The starting design is a nanobody modelled against a mostly helical patch of a helix-turn-helix transcriptional regulator from Bacteroidota.

Target: MQQENSEELSEREREVLQKIALGKTNKEVANELFISTHTVISHRKNITRKLGIKTVSGLTVYAILNQIISMEDIS

Starting nanobody: QVQLQESGGGLVQAGGSLRLSCAASGSTFIFPLMGWYRQAPGKEREFVATILDDGYAKYADSVKGRFTISRDNAKNTVYLQMNSLKPEDTAVYYCAVLATRRSDPDRPYSYWGQGTQVTVSS

Predicted complex (target, then binder):
Amino acid sequence: MQQENSEELSEREREVLQKIALGKTNKEVANELFISTHTVISHRKNITRKLGIKTVSGLTVYAILNQIISMEDIS
Amino acid sequence: QVQLQESGGGLVQAGGSLRLSCAASGSTFIFPLMGWYRQAPGKEREFVATILDDGYAKYADSVKGRFTISRDNAKNTVYLQMNSLKPEDTAVYYCAVLATRRSDPDRPYSYWGQGTQVTVSS
């Protein structure tokens, strides 16, 4: 089991990251994960804080680098 | 807009080596991430390796210790050094890049090469 640090995403945050890295809207993420848009926004804030990444393109890079999504999934 | 030029594929005996190259062009683009994927006949395309513009690299477990990804930022060229090749490495290898326009850095695009065949005979 890996040592947890301040940059580790929760399972739910990882699911949210996967969808936002693909360009999905807050509504689309909320619908697919069966949560409110307010909860999605909260997860996005936590992801941004934990990763230190504020841009969508930066989150997309991170997601590809960590095999959360594939480059095939973009465009 | 972005053009990719791949080279280096071919036929090699097991245990041998090959070096793949892929040059990316596009005067209004930067390339924060470059990588290699591969697809064997009858299988889905799979991740091989990626590399950031600062040189930080990630590898699929199946190639760790045998393959090395690198890039030359002055030439916008990514390389894959493939050592200790096995027959199961036989595939079409695709160069892929994540590109962003300097004018719109929050809109990333992916671009793909045409693929180059690597065949490893036993």

Residues are numbered sequentially along each chain, without an antibody numbering scheme. The structures are computed, so every effect on binding is a prediction too.

The nanobody's CDR1 and CDR2 loops lie against the target's nonpolar V61, I64, L65 and M71, while CDR3 reaches from target T55 and S57 across to I74. The framework joins in, with Y37 and W112 against target M71 and R45 forming a salt bridge to target E72. Each mutant alters the nanobody and is compared with the working design, the best one so far.

Nanobody L98, in CDR3, rests against target V61 and I64, so what does L98F do? Predicted binding is much weaker, and the model cannot place the mutant reliably. Phenylalanine keeps the nonpolar character, so its larger, rigid ring is the likely problem.

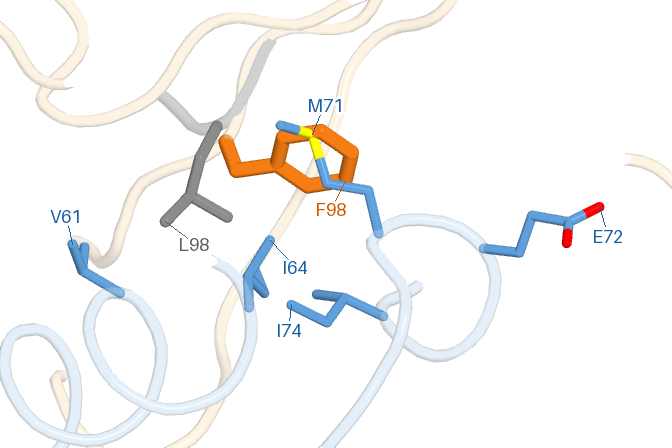
L98F laid onto the earlier pose near target V61 and I64, with the old side chain gray, the new one orange and target residues blue. Each close-up shows one of several predicted models, with close polar atoms joined by dashes; only those that persist from model to model count as bonds in the text.

In CDR2, T50 grazes target I64, L65 and M71, and K58 leans on L65. How does T50K+K58F fare? It scores far below the working design, with no dependable pose. Lysine at 50 may push a charge into nonpolar surroundings, though either change could be responsible.

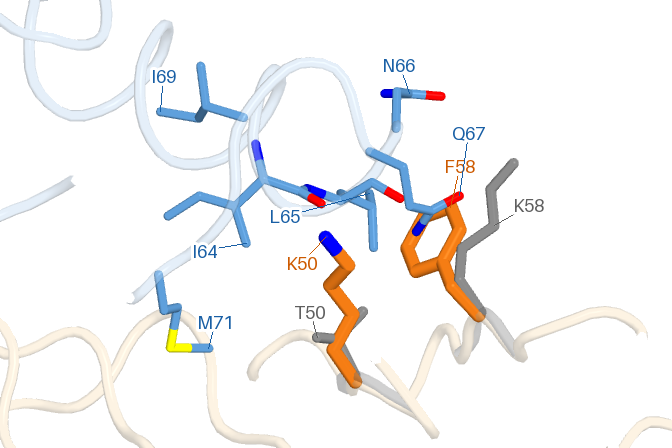
T50K+K58F laid onto the earlier pose near target I64, L65 and M71.

What about S110F, replacing a CDR3 serine that touches target I74 and hydrogen-bonds to the backbone of M71 and I74? The predicted loss is large and the pose uncertain. Phenylalanine has no hydroxyl for hydrogen bonding and probably needs more room than this spot offers.

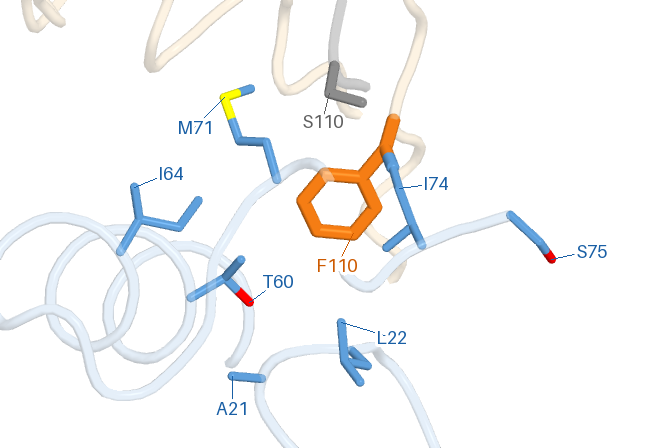
S110F with target M71, I74 and S75.

D106, also in CDR3, touches target T55 and hydrogen-bonds to S57. What follows from D106S? Predicted binding is about the same. Serine rests against target V56 instead, and nanobody S110 loses its bond to the I74 backbone. The aspartate's charge seems dispensable.

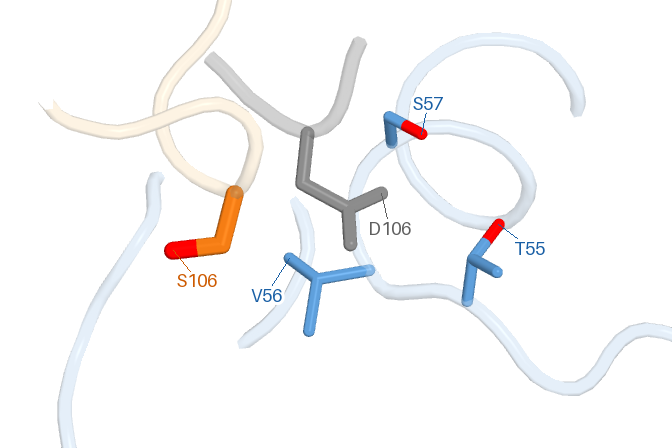
D106S with target T55, V56 and S57.

How does P32Q+Y56W+L98N compare, given that P32 sits on target V61, Y56 brushes L65, and L98 meets V61 and I64? It scores far lower and has no reliable placement. Two polar amides replace nonpolar contacts around V61, a plausible cost that cannot be separated from the tryptophan's effect.

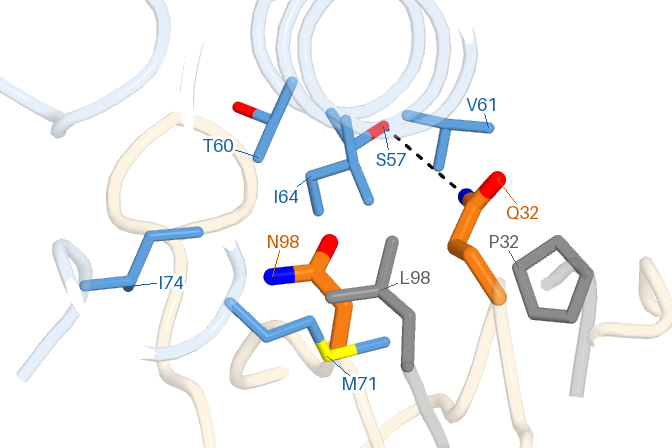
P32Q and L98N with target V61 and I64.

Back at D106, beside target T55 and S57, what does D106T bring? Again, the prediction hardly moves. Threonine contacts target V56, as serine does, and nanobody Y109 settles against target S75. This position appears to accept several small polar residues.

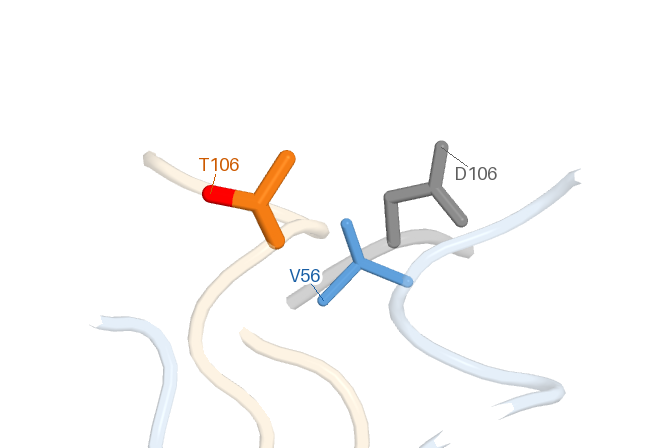
D106T near target V56, with the old binder laid onto the new pose.

Y56 only skims target L65, and Y109 only skims S75. What happens with Y56R+Y109P? Predicted binding is far weaker, with no trustworthy pose. Proline might distort the backbone next to nanobody S110, but the arginine could also contribute.

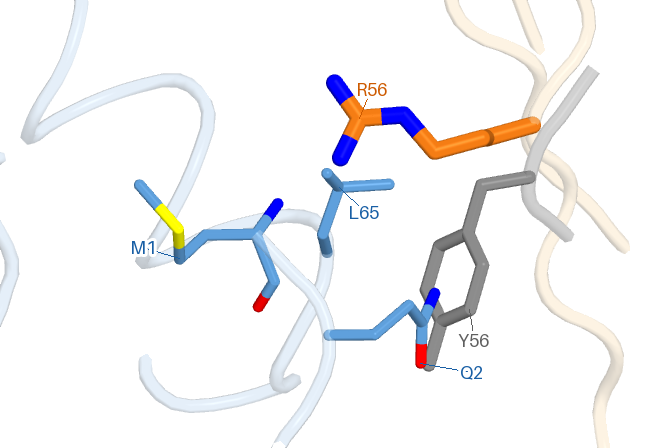
Y56R with target M1, Q2 and L65.

A96N+V97M+S110Q alters three residues at target M71: A96 rests on it, V97 grazes it, and S110 bonds to its backbone and that of I74. What is the result? It is a large predicted loss, without a settled pose. All three side chains grow, which suggests crowding, though no single change can be blamed.

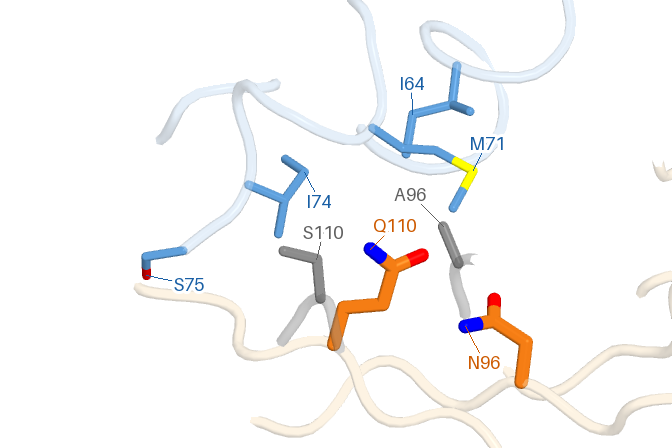
A96N and S110Q with target M71 and I74.

Where does K58E+L98I+Y109L land, with K58 on target L65, L98 on V61 and I64, and Y109 lightly touching S75? It scores below the working design. E58 keeps L65, I98 trades V61 for M71, and L109 brushes I74 and S75. Nanobody L33 and D106 gain contacts, while the framework loses some to target Q67, M71 and E72. The branched isoleucine may fit less well, but its effect is not isolated.

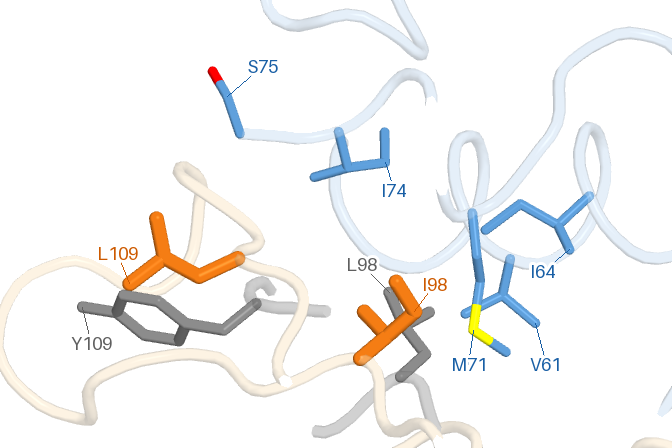
L98I and Y109L with target V61, I64, M71, I74 and S75.

Y56L+S110L replaces the tyrosine at the edge of target L65 and the serine bonded to the M71 and I74 backbone. What do two leucines do here? Predicted binding is much weaker, and the pose is unresolved. Leucine cannot make the serine's side-chain hydrogen bonds, one possible cause.

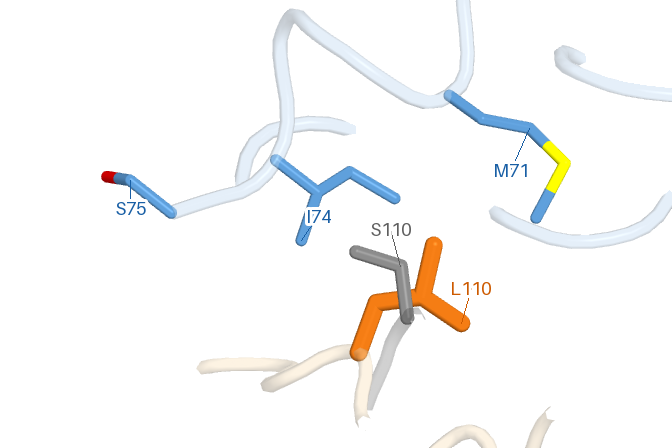
S110L with target M71, I74 and S75.

And Y56L alone, changing only that light touch on target L65? It scores about level with the working design, although leucine makes no lasting target contact. The tyrosine seems to add little, which points to S110L as the source of the previous loss.

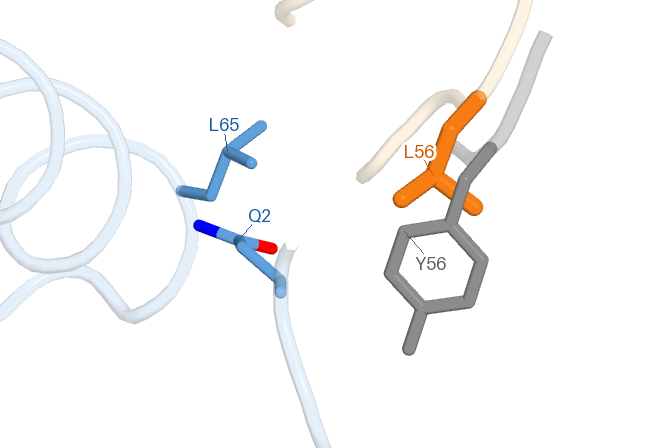
Y56L with target Q2 and L65.

T100, in CDR3, has no consistent contact with the target. What comes of T100V? Predicted binding is stronger, and this mutant becomes the working design. Valine only grazes target S57, but nanobody L33 and L52 now reach V61, and K58 bonds to the L65 backbone. Some framework contacts to target Q67, M71 and E72 disappear. Swapping a hydroxyl for a methyl may reseat the loops, since the new direct contact explains little.

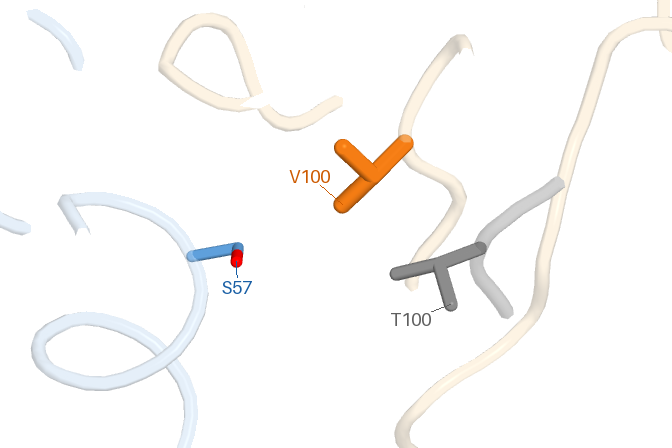
T100V with target S57.

L52 now lies on target V61 and L65, while Y109 brushes I74 and S75. How does L52S+Y109L do? It brings a predicted gain, and both changes join T100V in the working design. S52 meets V61 and L65 only lightly, L109 remains peripheral, and the bonds from nanobody K58 and S110 to the backbone of target L65 and M71, respectively, vanish. The contacts do not account for this gain.

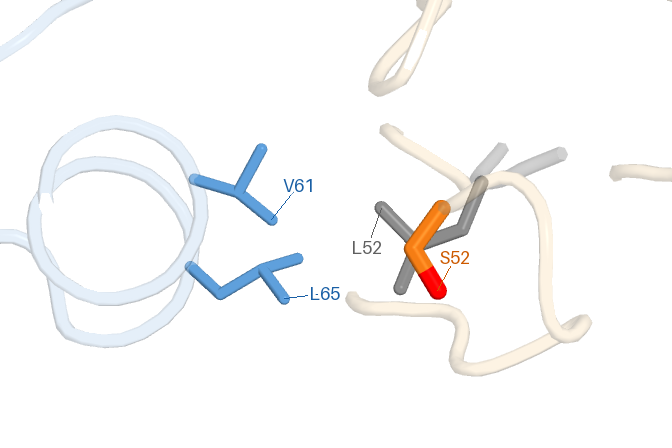
L52S with target V61 and L65.

What of S52G+L98F+L109Y, where S52 skims target V61 and L65, L98 now sits against T60, I64 and I74, and L109 skims I74 and S75? It scores far below the working design and cannot be placed with confidence. L98F is the leading suspect, given its earlier effect alone.

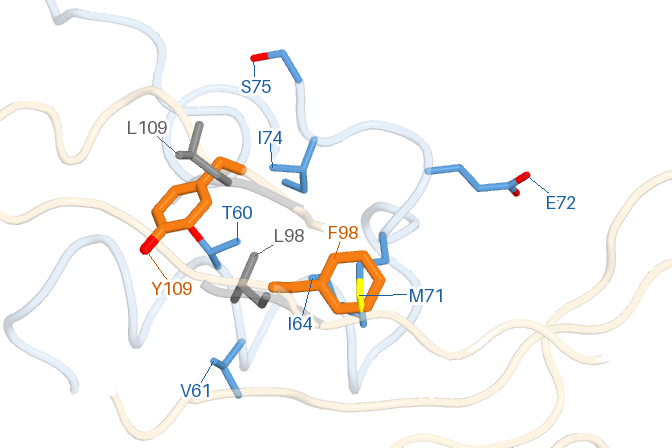
L98F and L109Y laid onto the earlier pose near target T60, I64, I74 and S75.

S110 still touches target I74 and bonds to its backbone. What does S110N, another polar residue, do there? Predicted binding is weaker. Asparagine keeps touching I74 but bonds to the M71 backbone instead, and nanobody L98 loses target I64. Even modest extra bulk seems to disturb the neighboring fit.

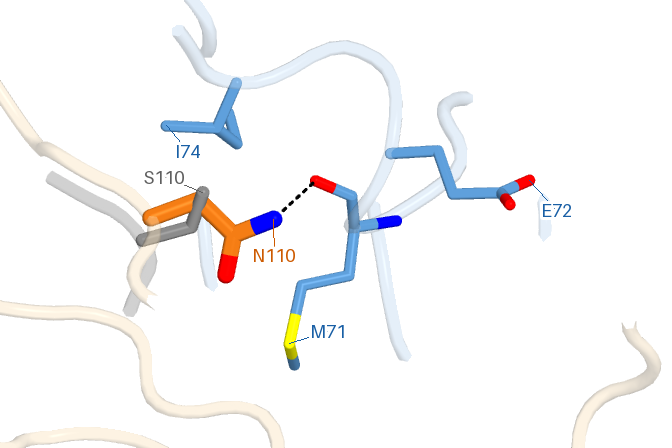
S110N with target M71, E72 and I74.

L33 nestles among target V61, I64, L65 and M71, and L98 among T60, I64 and I74. How does L33F+L98M turn out? The predicted loss is large, with no credible pose. Both replacements are nonpolar, so shape probably matters at one or both positions.

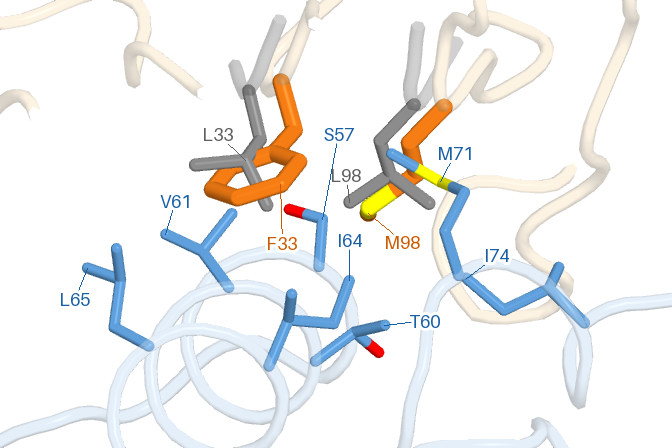
L33F+L98M with target T60, V61, I64, L65, M71 and I74.

With P32 on target V61, S52 grazing V61 and L65, and L109 grazing I74 and S75, what does P32L+S52F+L109E give? It scores above the working design and replaces it. L32 and F52 both press against V61, while E109 just brushes I74. Nanobody L98 regains V61, F47 regains Q67, and Y37 bonds to target S70. Fuller nonpolar cover of V61 is a plausible reason, though the three changes share the credit.

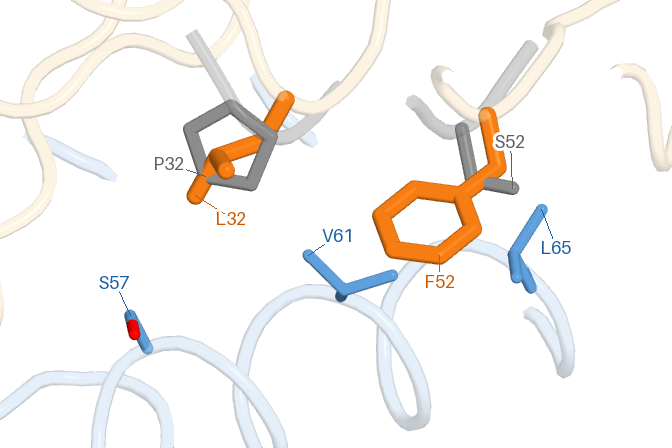
P32L and S52F with target S57, V61 and L65.

L32 now rests on target V61, so what follows from L32Y? The mutant shows a predicted loss. Tyrosine keeps V61 and also reaches target S57, so the contacts alone do not explain it. Its larger, partly polar side chain may suit the spot less well.

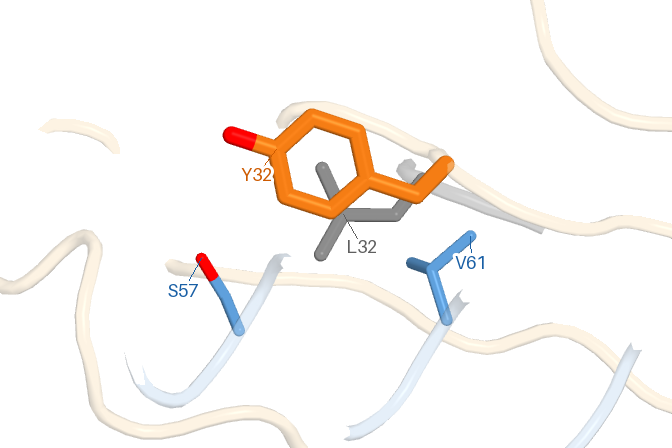
L32Y with target S57 and V61.

P108, in CDR3, lies against target S57 and T60. What is the effect of P108Y? Predicted binding is much weaker. Tyrosine keeps both contacts and adds a bond to the S57 backbone, and nanobody T50 gains target L65. However, L98 loses target T60 and V61, and Y37 loses its bond to S70. The compact, rigid proline probably holds CDR3 in a shape that lets L98 sit well.

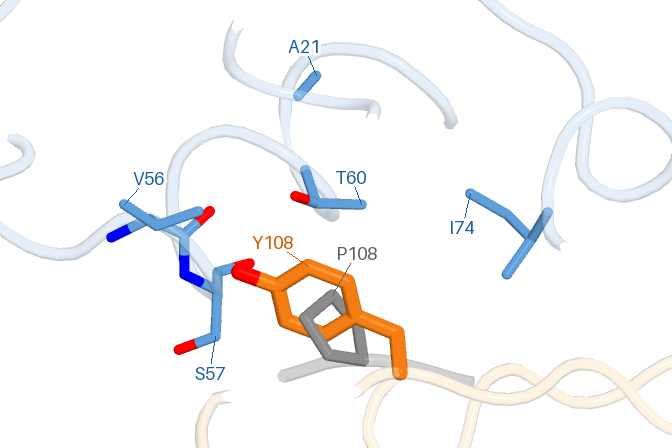
P108Y with target V56, S57 and T60.

The best design overall is the start with P32L+L52F+T100V+Y109E. Its predicted binding is much stronger than the start's, and its interface is modelled with confidence.

Final nanobody: QVQLQESGGGLVQAGGSLRLSCAASGSTFIFLLMGWYRQAPGKEREFVATIFDDGYAKYADSVKGRFTISRDNAKNTVYLQMNSLKPEDTAVYYCAVLAVRRSDPDRPESYWGQGTQVTVSS

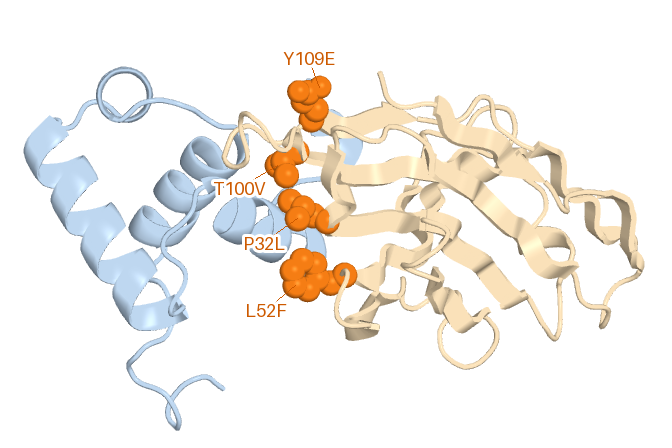
The final complex, with the target pale blue, the nanobody pale orange and side chains that differ from the start as orange spheres.

For this target, the predictions favor closely fitted nonpolar side chains over its V61, I64, L65, M71 and I74. Nanobody L33 and L98 form the center, and every mutant replacing either scores lower, although only L98F is tested alone. L32 and F52 add cover on target V61, with leucine preferred to tyrosine at 32 and position 52 also accepting serine.

Around that center, the predictions favor nanobody V100 over threonine, proline at 108 against target S57 and T60, and a small serine at 110 to bond with the backbone of target M71 and I74. In the framework, Y37 and W112 cover target M71, F47 meets Q67 and R45 pairs with E72, though none is tested by mutation. Nanobody positions 56, 106 and 109 allow more latitude. The changes to avoid are aromatic rings at 98 or 108 and larger side chains at 110, since extra bulk there brings predicted losses even when it forms a new hydrogen bond.